Biochemist: The target is a bacterial CGGC domain-containing protein.

Target sequence: MARIVIIACKKVRDVTCISCMKCFKGIRERAGEFSRYQNEPLELVALGDCGDCPGLVMPKLALIKDLAKVLDSDFDVVHLGTCVVKATKTAQCPIDLEATARRIKEILGKEVVIGTHPW

Starting antibody Fv: VH: QVQLVQSGAEVKKPGASVKVSCKGSGYIFTDYEIHWVRQAPGQRLEWIGEIQPGIGNIRYNQKFKGRVTLTVDISASTAYMELSSLRSEDTAVYYCARADFDLENFDIWGQGTLVTVSS VL: DVVMTQSPLSLPVTPGEPASISCRSSQSLDDKYGPMNLNWYLQKPGQSPQLLIYGISSRDSGVPDRFSGSGSGTDFTLKISRVEAEDVGVYYCMQVYEDPYTFGQGTKVEIK

Backbone model:
Amino acid sequence: MARIVIIACKKVRDVTCISCMKCFKGIRERAGEFSRYQNEPLELVALGDCGDCPGLVMPKLALIKDLAKVLDSDFDVVHLGTCVVKATKTAQCPIDLEATARRIKEILGKEVVIGTHPW
Amino acid sequence: QVQLVQSGAEVKKPGASVKVSCKGSGYIFTDYEIHWVRQAPGQRLEWIGEIQPGIGNIRYNQKFKGRVTLTVDISASTAYMELSSLRSEDTAVYYCARADFDLENFDIWGQGTLVTVSS
Amino acid sequence: DVVMTQSPLSLPVTPGEPASISCRSSQSLDDKYGPMNLNWYLQKPGQSPQLLIYGISSRDSGVPDRFSGSGSGTDFTLKISRVEAEDVGVYYCMQVYEDPYTFGQGTKVEIK
Repeated sequence: MARIVIIACKKVRDVTCISCMKCFKGIRERAGEFSRYQNEPLELVALGDCGDCPGLVMPKLALIKDLAKVLDSDFDVVHLGTCVVKATKTAQCPIDLEATARRIKEILGKEVVIGTHPW
Repeated sequence: QVQLVQSGAEVKKPGASVKVSCKGSGYIFTDYEIHWVRQAPGQRLEWIGEIQPGIGNIRYNQKFKGRVTLTVDISASTAYMELSSLRSEDTAVYYCARADFDLENFDIWGQGTLVTVSS
Repeated sequence: DVVMTQSPLSLPVTPGEPASISCRSSQSLDDKYGPMNLNWYLQKPGQSPQLLIYGISSRDSGVPDRFSGSGSGTDFTLKISRVEAEDVGVYYCMQVYEDPYTFGQGTKVEIK
């Protein structure tokens, strides 16, 4: 059982990828970075966004971790969405993906995958 | 049918400005980027910039700094490229193309608009 | 700017034969976060460019499977397994790795 959280780009999830439908397609098809879960059940524990610019990833994940505990759940992997990656390249997103991944591992003790759907 | 239809050919004198329109139909205009590309006679294609109508980001090739302005009219599903201080070397066919935010694939192109700059 | 260099610049072919077009970048296009960095287009005589391949190797919808793309780093290839008469035109590679996006010079494919 793989238990994951996805962090999407705030700008994109309300515009081009409404309600993160590309991520749901990727999960259903085990496509892109979800192919690592090809041979196991997958639970999406939470789907959130980076907050407002310049990004609130760490405080949002801390709240997600706390609420998951209250709801008798947990997660092992955080995916930083493909839409976040593209936003850093073409939409002036200030997030440092590598530094954020390091902070998630160090502070929250979660594995990080940078990327989701491949389309 | 998904298509981009551009405004007609223009003849301009050096120092003038030109504004080319690009109307999208058959898709949700705010879901895709609009890029502008030109092709001078016998030359390779040259990227001018992009605008994403829904997200609102704009990027310019630095070569055109200060001379190009990209805008959109969302209610008319139309993008515009304005190029000022025209020179003879700006004589080219100007294309608009749409692209998926994540892919940058330029999957649909307008028919092109010939802009001729002559004294 | 990333300079894209195509080879050959002219490619006369006989229908039914394979064709191969090379595209080389002045710097690596490798991206840790996925292969969304190189596209191929065909511009048929008198027409706008049309997308063939995006993300190095992904065919656009409706593109015949005789077209395939491959490569990594600085070296990329478009292959046509069996050239047809309708495949004539100028082929361009385009990098979408770094601003400004840049195109190759084009490779003119024509029937000999």

Structural biologist: All structures and binding changes here are computational predictions, not experimental observations.

Biochemist: Numbering the heavy chain (HC) and light chain (LC) each sequentially, the first step combines HC Asn57 to Pro with HC Phe101 to Trp. What happens?

Structural biologist: HC Asn57 hydrogen-bonds to the backbone of target Thr90 and touches Ala91, while HC Phe101 rests against target Val12, Lys86, Ala87 and Ala91. The variant ranks far lower than the start, with no reliable pose. Proline may distort CDR-H2, or tryptophan may be too bulky, but their effects cannot be separated.

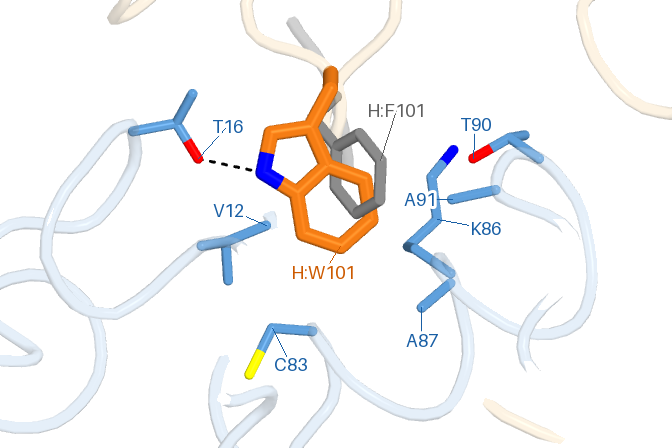
HC Phe101 to Trp near target Val12, Lys86, Ala87 and Ala91, with the old side chain gray, the new one orange and target residues blue. Throughout, dashed lines are the polar contacts of just the one model drawn; a bond that most other predictions lack is treated as absent in the text.

Biochemist: What about HC Asp102 to Trp with LC Gly34 to Asp?

Structural biologist: HC Asp102, in CDR-H3, forms a salt bridge with target Lys22 and touches Trp119. LC Gly34, in CDR-L1, makes no lasting contact. The pair is predicted to be beneficial and becomes the current lead. The tryptophan lies among target Val12, Cys17, Lys22, Thr82, Cys83, Lys86, His117 and Trp119, hydrogen-bonding to Thr16 and, through its backbone, Lys86. LC Asp34 forms salt bridges with target Lys86 and Lys89, although HC Asp100 loses its own with Lys22. Both burial and charge pairing could contribute.

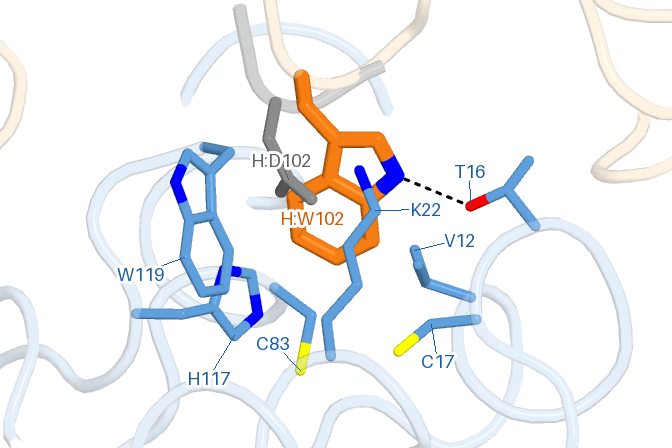
HC Asp102 to Trp among target Val12, Thr16, Cys17, Lys22, Cys83, His117 and Trp119.

Biochemist: And LC Tyr97 to Phe?

Structural biologist: This CDR-L3 tyrosine only grazes target Lys89. The substitution is predicted to be neutral and is not kept. The phenylalanine's backbone hydrogen-bonds to that lysine, and the hydroxyl seems dispensable.

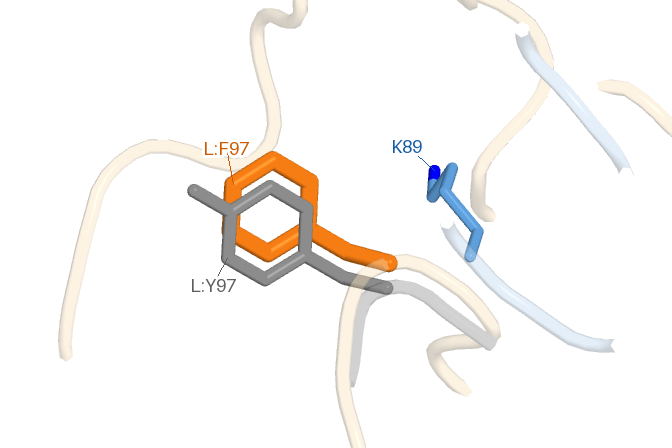
LC Tyr97 to Phe beside target Lys89.

Biochemist: How does HC Ile55 to Leu with HC Phe101 to Ile fare?

Structural biologist: HC Ile55, in CDR-H2, leans on target Lys11 and Val15, and HC Phe101 on target Val12 and Lys86. The variant scores far below the current lead and cannot be placed with confidence. Both replacements remain hydrophobic, so shape probably matters at one or both positions.

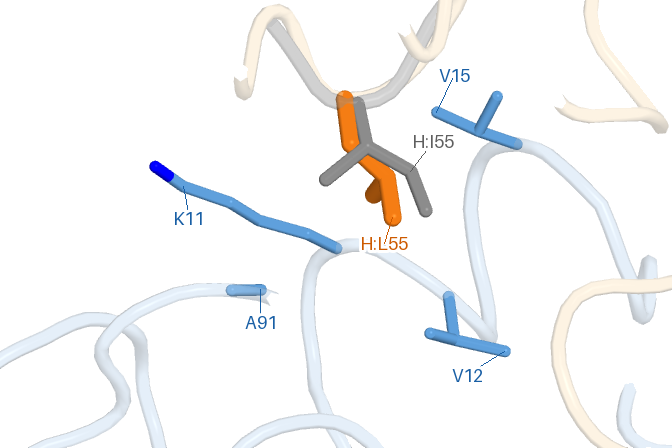
HC Ile55 to Leu near target Lys11, Val12, Val15 and Ala91.

Biochemist: What does HC Asn57 to Thr do alone?

Structural biologist: The asparagine still bonds to the backbone of target Thr90 and contacts Ala91. Threonine ranks about level, so the lead stands. It sits against target Ala91 and Gln92 without that hydrogen bond, suggesting the bond is replaceable.

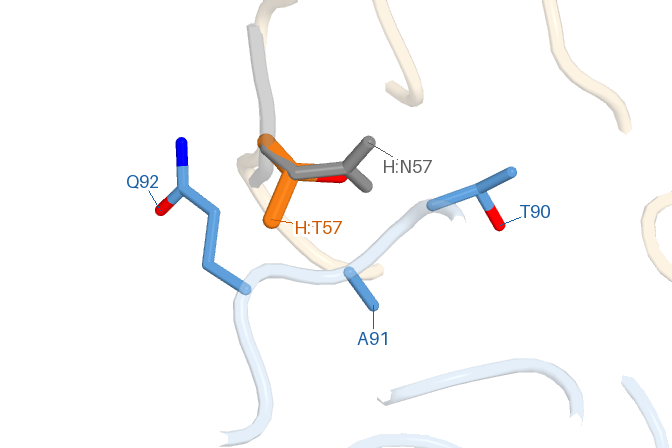
HC Asn57 to Thr beside target Thr90, Ala91 and Gln92.

Biochemist: And LC Tyr101 to Ser?

Structural biologist: That CDR-L3 tyrosine just brushes target Thr90. Serine is predicted to bind far worse, with no dependable pose. So slight a contact does not explain this; perhaps the ring supports the neighboring loops.

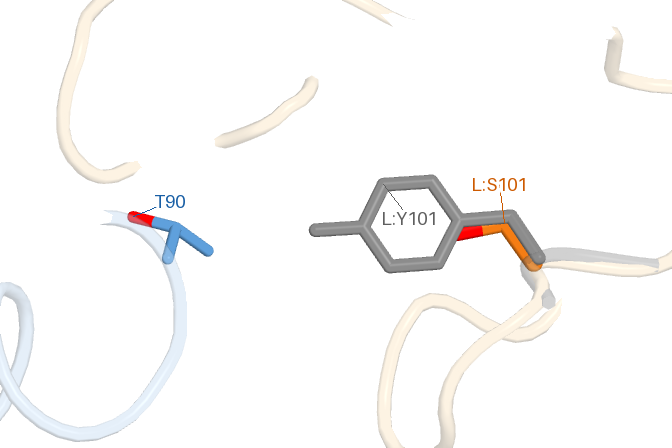
LC Tyr101 to Ser near target Thr90, with the variant overlaid on the earlier design's pose.

Biochemist: What comes of HC Arg59 to Ser?

Structural biologist: The arginine, in CDR-H2, lies against target Thr90. Serine ranks lower than the current lead. It scarcely reaches target Gln92, while HC Glu104 picks up contact with Thr90. The long arginine may offer a fit that serine cannot reproduce.

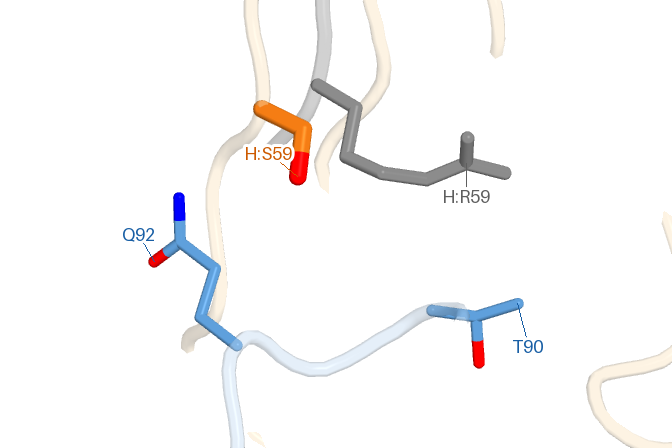
HC Arg59 to Ser near target Thr90 and Gln92.

Biochemist: And HC Arg59 to Ile?

Structural biologist: Again the arginine starts against target Thr90. Isoleucine is far inferior by the score. It keeps that contact, so the contacts leave the drop unexplained. Arginine's charge or flexible reach, which both replacements lack, may matter.

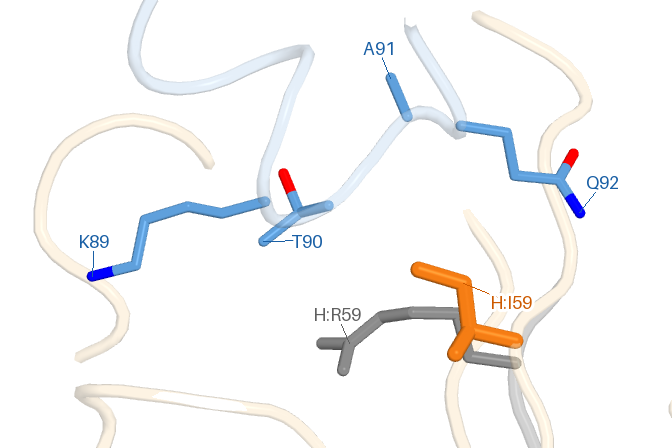
HC Arg59 to Ile near target Lys89, Thr90, Ala91 and Gln92.

Biochemist: What about HC Trp102 to Glu?

Structural biologist: The tryptophan occupies the pocket that includes target Val12, Lys22, Cys83 and Trp119. Glutamate scores above it and is carried forward. It forms a salt bridge with target Lys22, hydrogen-bonds to the Cys83 backbone, touches Thr82, Cys83 and Lys86, and keeps its own backbone bond to Lys86. HC Asp100 regains target Lys22 and HC Phe101 regains Ala87 and Ala91, while a backbone bond from HC Ile58 to target Gln92 disappears. Charge pairing and better-seated neighbors may outweigh the lost bulk.

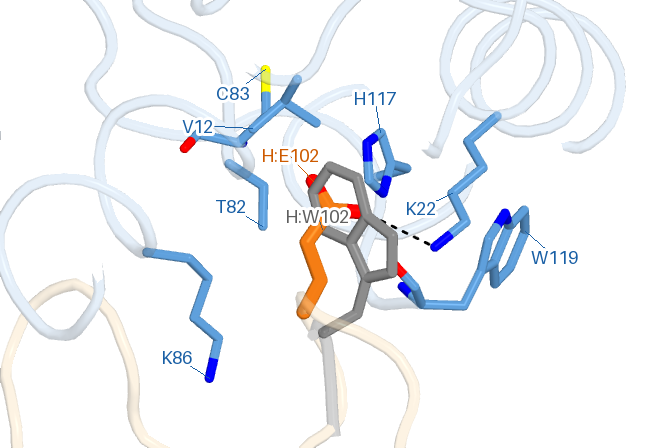
HC Trp102 to Glu among target Lys22, Thr82, Cys83, Lys86 and Trp119.

Biochemist: The next step joins HC Arg59 to His, HC Asp100 to Gln and HC Glu102 to Met. How does it rank?

Structural biologist: The arginine contacts target Thr90, and both acids pair with target Lys22. The combination ranks far lower and yields no trustworthy pose. Removing the negative charge around that lysine is a plausible cause, but so is losing the arginine.

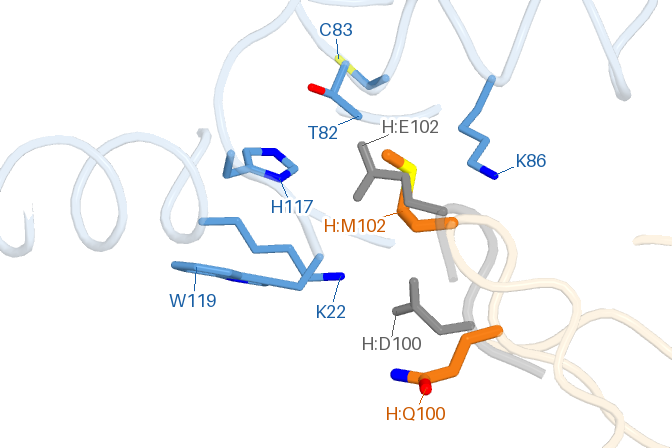
HC Glu102 to Met and HC Asp100 to Gln near target Lys22, Cys83 and Lys86.

Biochemist: What of HC Phe101 to Met, LC Tyr33 to Leu and LC Asp34 to Arg?

Structural biologist: HC Phe101 touches target Val12, Lys86, Ala87 and Ala91. LC Tyr33 covers target Val85, Glu98 and Ile114 and hydrogen-bonds to Glu98, while LC Asp34 pairs with target Lys86 and Lys89. The step is predicted to be strongly deleterious, and its pose is uncertain. Arginine could repel those lysines, and losing the aromatic rings could add to the cost.

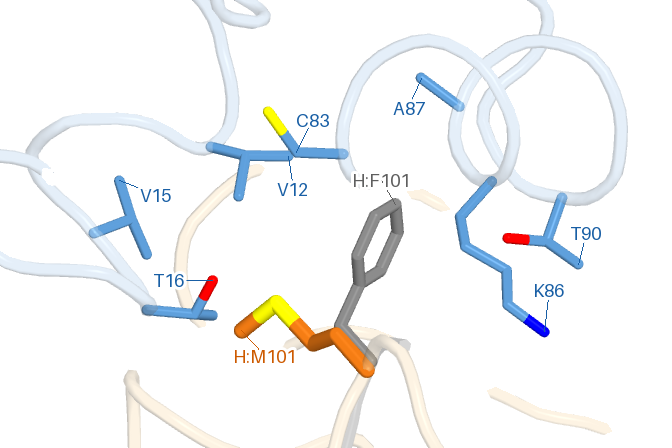
HC Phe101 to Met near target Val12, Lys86 and Ala87, with the variant overlaid on the earlier design's pose.

Biochemist: And HC Gly54 to His, LC Tyr33 to Gln and LC Asp34 to Ser?

Structural biologist: The CDR-H2 glycine skims target Val15, the tyrosine lies on target Val85, Glu98 and Ile114, and the aspartate bridges target Lys86 and Lys89. This variant scores far below the current lead, without a convincing pose. Giving up CDR-L1's ring and charge may be responsible, though the histidine cannot be excluded.

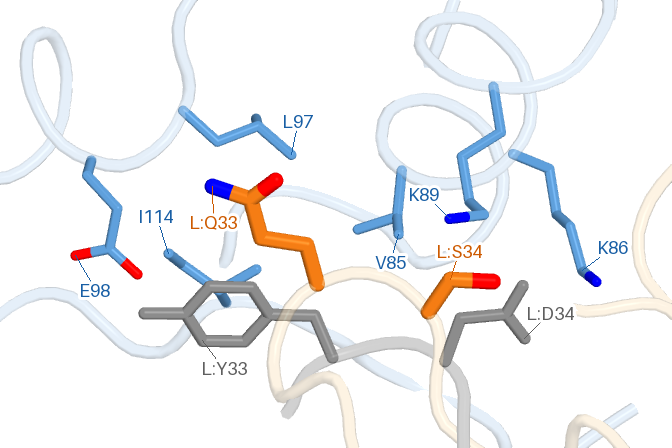
LC Tyr33 to Gln and LC Asp34 to Ser near target Val85, Lys86, Lys89, Glu98 and Ile114.

Biochemist: What does HC Asp31 to Ala do?

Structural biologist: This CDR-H1 aspartate lightly touches target Val15 and Thr16. Alanine is predicted to bind better and joins the lead. Its own contacts are just as faint, but HC Phe101 now reaches target Thr16. Removing a charge beside a partly hydrophobic surface may lower the cost of shedding water.

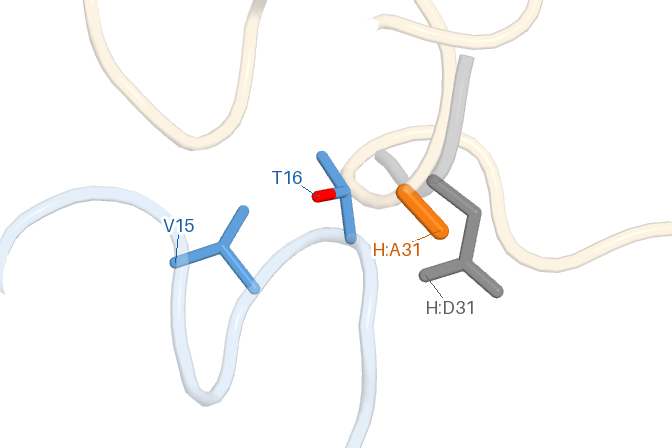
HC Asp31 to Ala beside target Val15 and Thr16.

Biochemist: How about HC Gly54 to His, HC Arg59 to Tyr and LC Tyr33 to Trp?

Structural biologist: The glycine grazes target Val15, the arginine meets Thr90, and the tyrosine covers Val85 and Ile114 while bonding to Glu98. The variant is far inferior by the score. Yet HC His54 rests on target Val15, HC Tyr59 hydrogen-bonds to the backbones of target Thr90 and Ala91, and LC Trp33 extends to target Leu97. HC Gln52 and LC Asn37 also gain hydrogen bonds, while those from LC position 33 to target Glu98 and from HC Asn57 to target Thr90 vanish. The contacts do not readily explain so large a drop, though it fits the other replacements of HC Arg59.

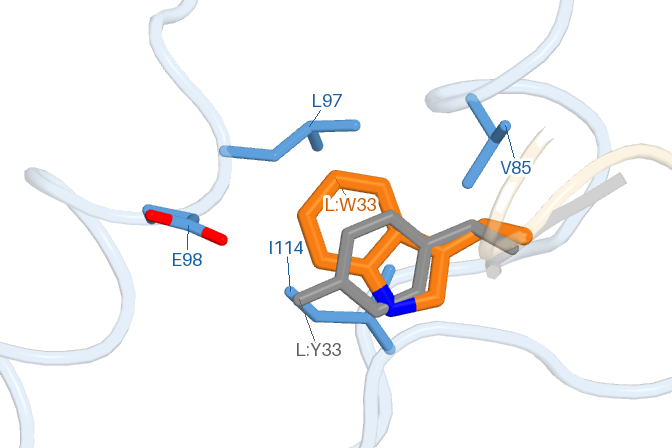
LC Tyr33 to Trp against target Val85, Leu97, Glu98 and Ile114.

Biochemist: And HC Phe101 to Thr by itself?

Structural biologist: The ring contacts target Val12, Thr16, Lys86, Ala87 and Ala91. The substitution is predicted to be deleterious. Threonine only brushes target Thr16 and Lys86, and HC Glu102 loses its bond to the target Cys83 backbone. Phenylalanine probably both fills this site and steadies its neighbor.

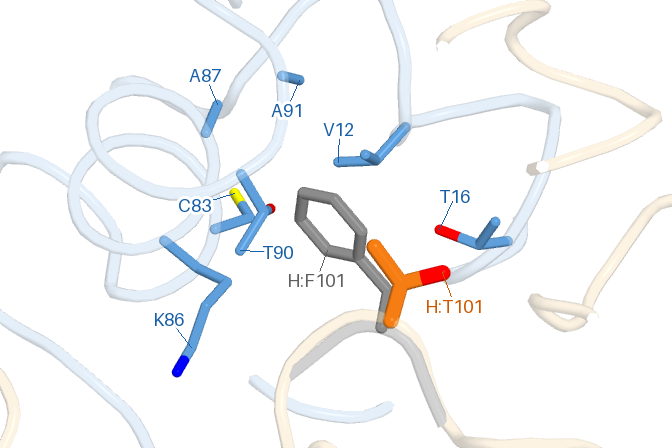
HC Phe101 to Thr among target Val12, Thr16, Lys86, Ala87 and Ala91.

Biochemist: What happens with HC Ala31 to Gln, HC Asn57 to Ala and HC Glu102 to Phe?

Structural biologist: The alanine skims target Val15 and Thr16, and the asparagine bonds to the target Thr90 backbone and touches Ala91. The glutamate pairs with target Lys22 and contacts Cys83, Lys86 and His117. The combination ranks higher and becomes the current lead. HC Phe102 nestles among target Val12, Cys17, Lys22, Thr82, Cys83, His117 and Trp119, retaining its backbone bond to Lys86. HC Gln31 grazes target Val15, Thr16 and Ile18, and HC Ala57 keeps the Ala91 contact. HC Gln52 now hydrogen-bonds to target Thr90, while HC Phe101 loses Thr16 and Ala91. Filling the pocket while HC Asp100 still pairs with target Lys22 may help, but no single substitution can take the credit.

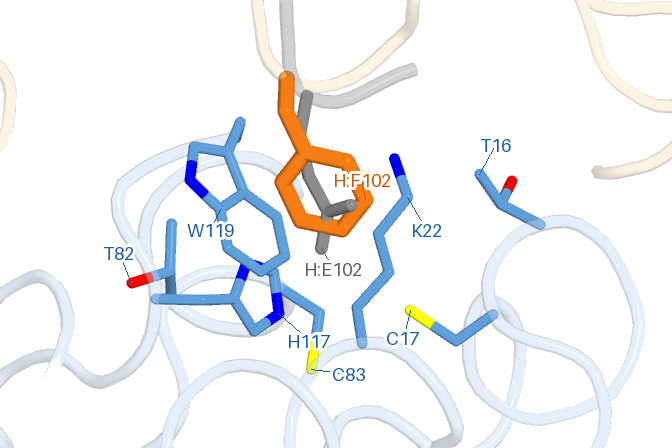
HC Glu102 to Phe among target Cys17, Lys22, Thr82, Cys83, His117 and Trp119.

Biochemist: Which design is best overall?

Structural biologist: That one, and it ranks far higher than the start. Its net substitutions are HC Asp31 to Gln, HC Asn57 to Ala, HC Asp102 to Phe and LC Gly34 to Asp, and its interface is confidently predicted.

Final sequence: VH: QVQLVQSGAEVKKPGASVKVSCKGSGYIFTQYEIHWVRQAPGQRLEWIGEIQPGIGAIRYNQKFKGRVTLTVDISASTAYMELSSLRSEDTAVYYCARADFFLENFDIWGQGTLVTVSS VL: DVVMTQSPLSLPVTPGEPASISCRSSQSLDDKYDPMNLNWYLQKPGQSPQLLIYGISSRDSGVPDRFSGSGSGTDFTLKISRVEAEDVGVYYCMQVYEDPYTFGQGTKVEIK

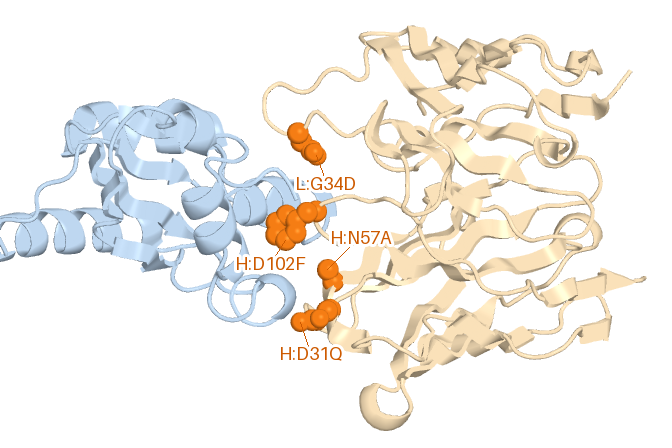
The whole final complex, with the target pale blue, the binder pale orange and side chains that differ from the start as orange spheres.

Biochemist: So what does this target want from a binder?

Structural biologist: The predictions favor acids facing its lysines: HC Asp100 at target Lys22, LC Asp34 at target Lys86 and Lys89, and LC Asp31 at target Lys89. They also favor well-fitted nonpolar surfaces: HC Phe101 against target Val12 and Ala87, HC Ile55 on target Val15, HC Leu103 on target Trp119, and LC Tyr33 across target Val85 and Ile114, bonding to Glu98. The pocket at HC position 102 accepts either a glutamate that pairs with target Lys22 or an aromatic ring that fills it. HC position 31 appears to prefer an uncharged residue, and HC position 57 tolerates threonine or alanine.

The predictions argue against replacing HC Arg59, or shrinking HC Phe101 or LC Tyr101. Stripping away the lysine-facing acids or changing LC Tyr33 also looks unfavorable, although that evidence comes only from combined substitutions.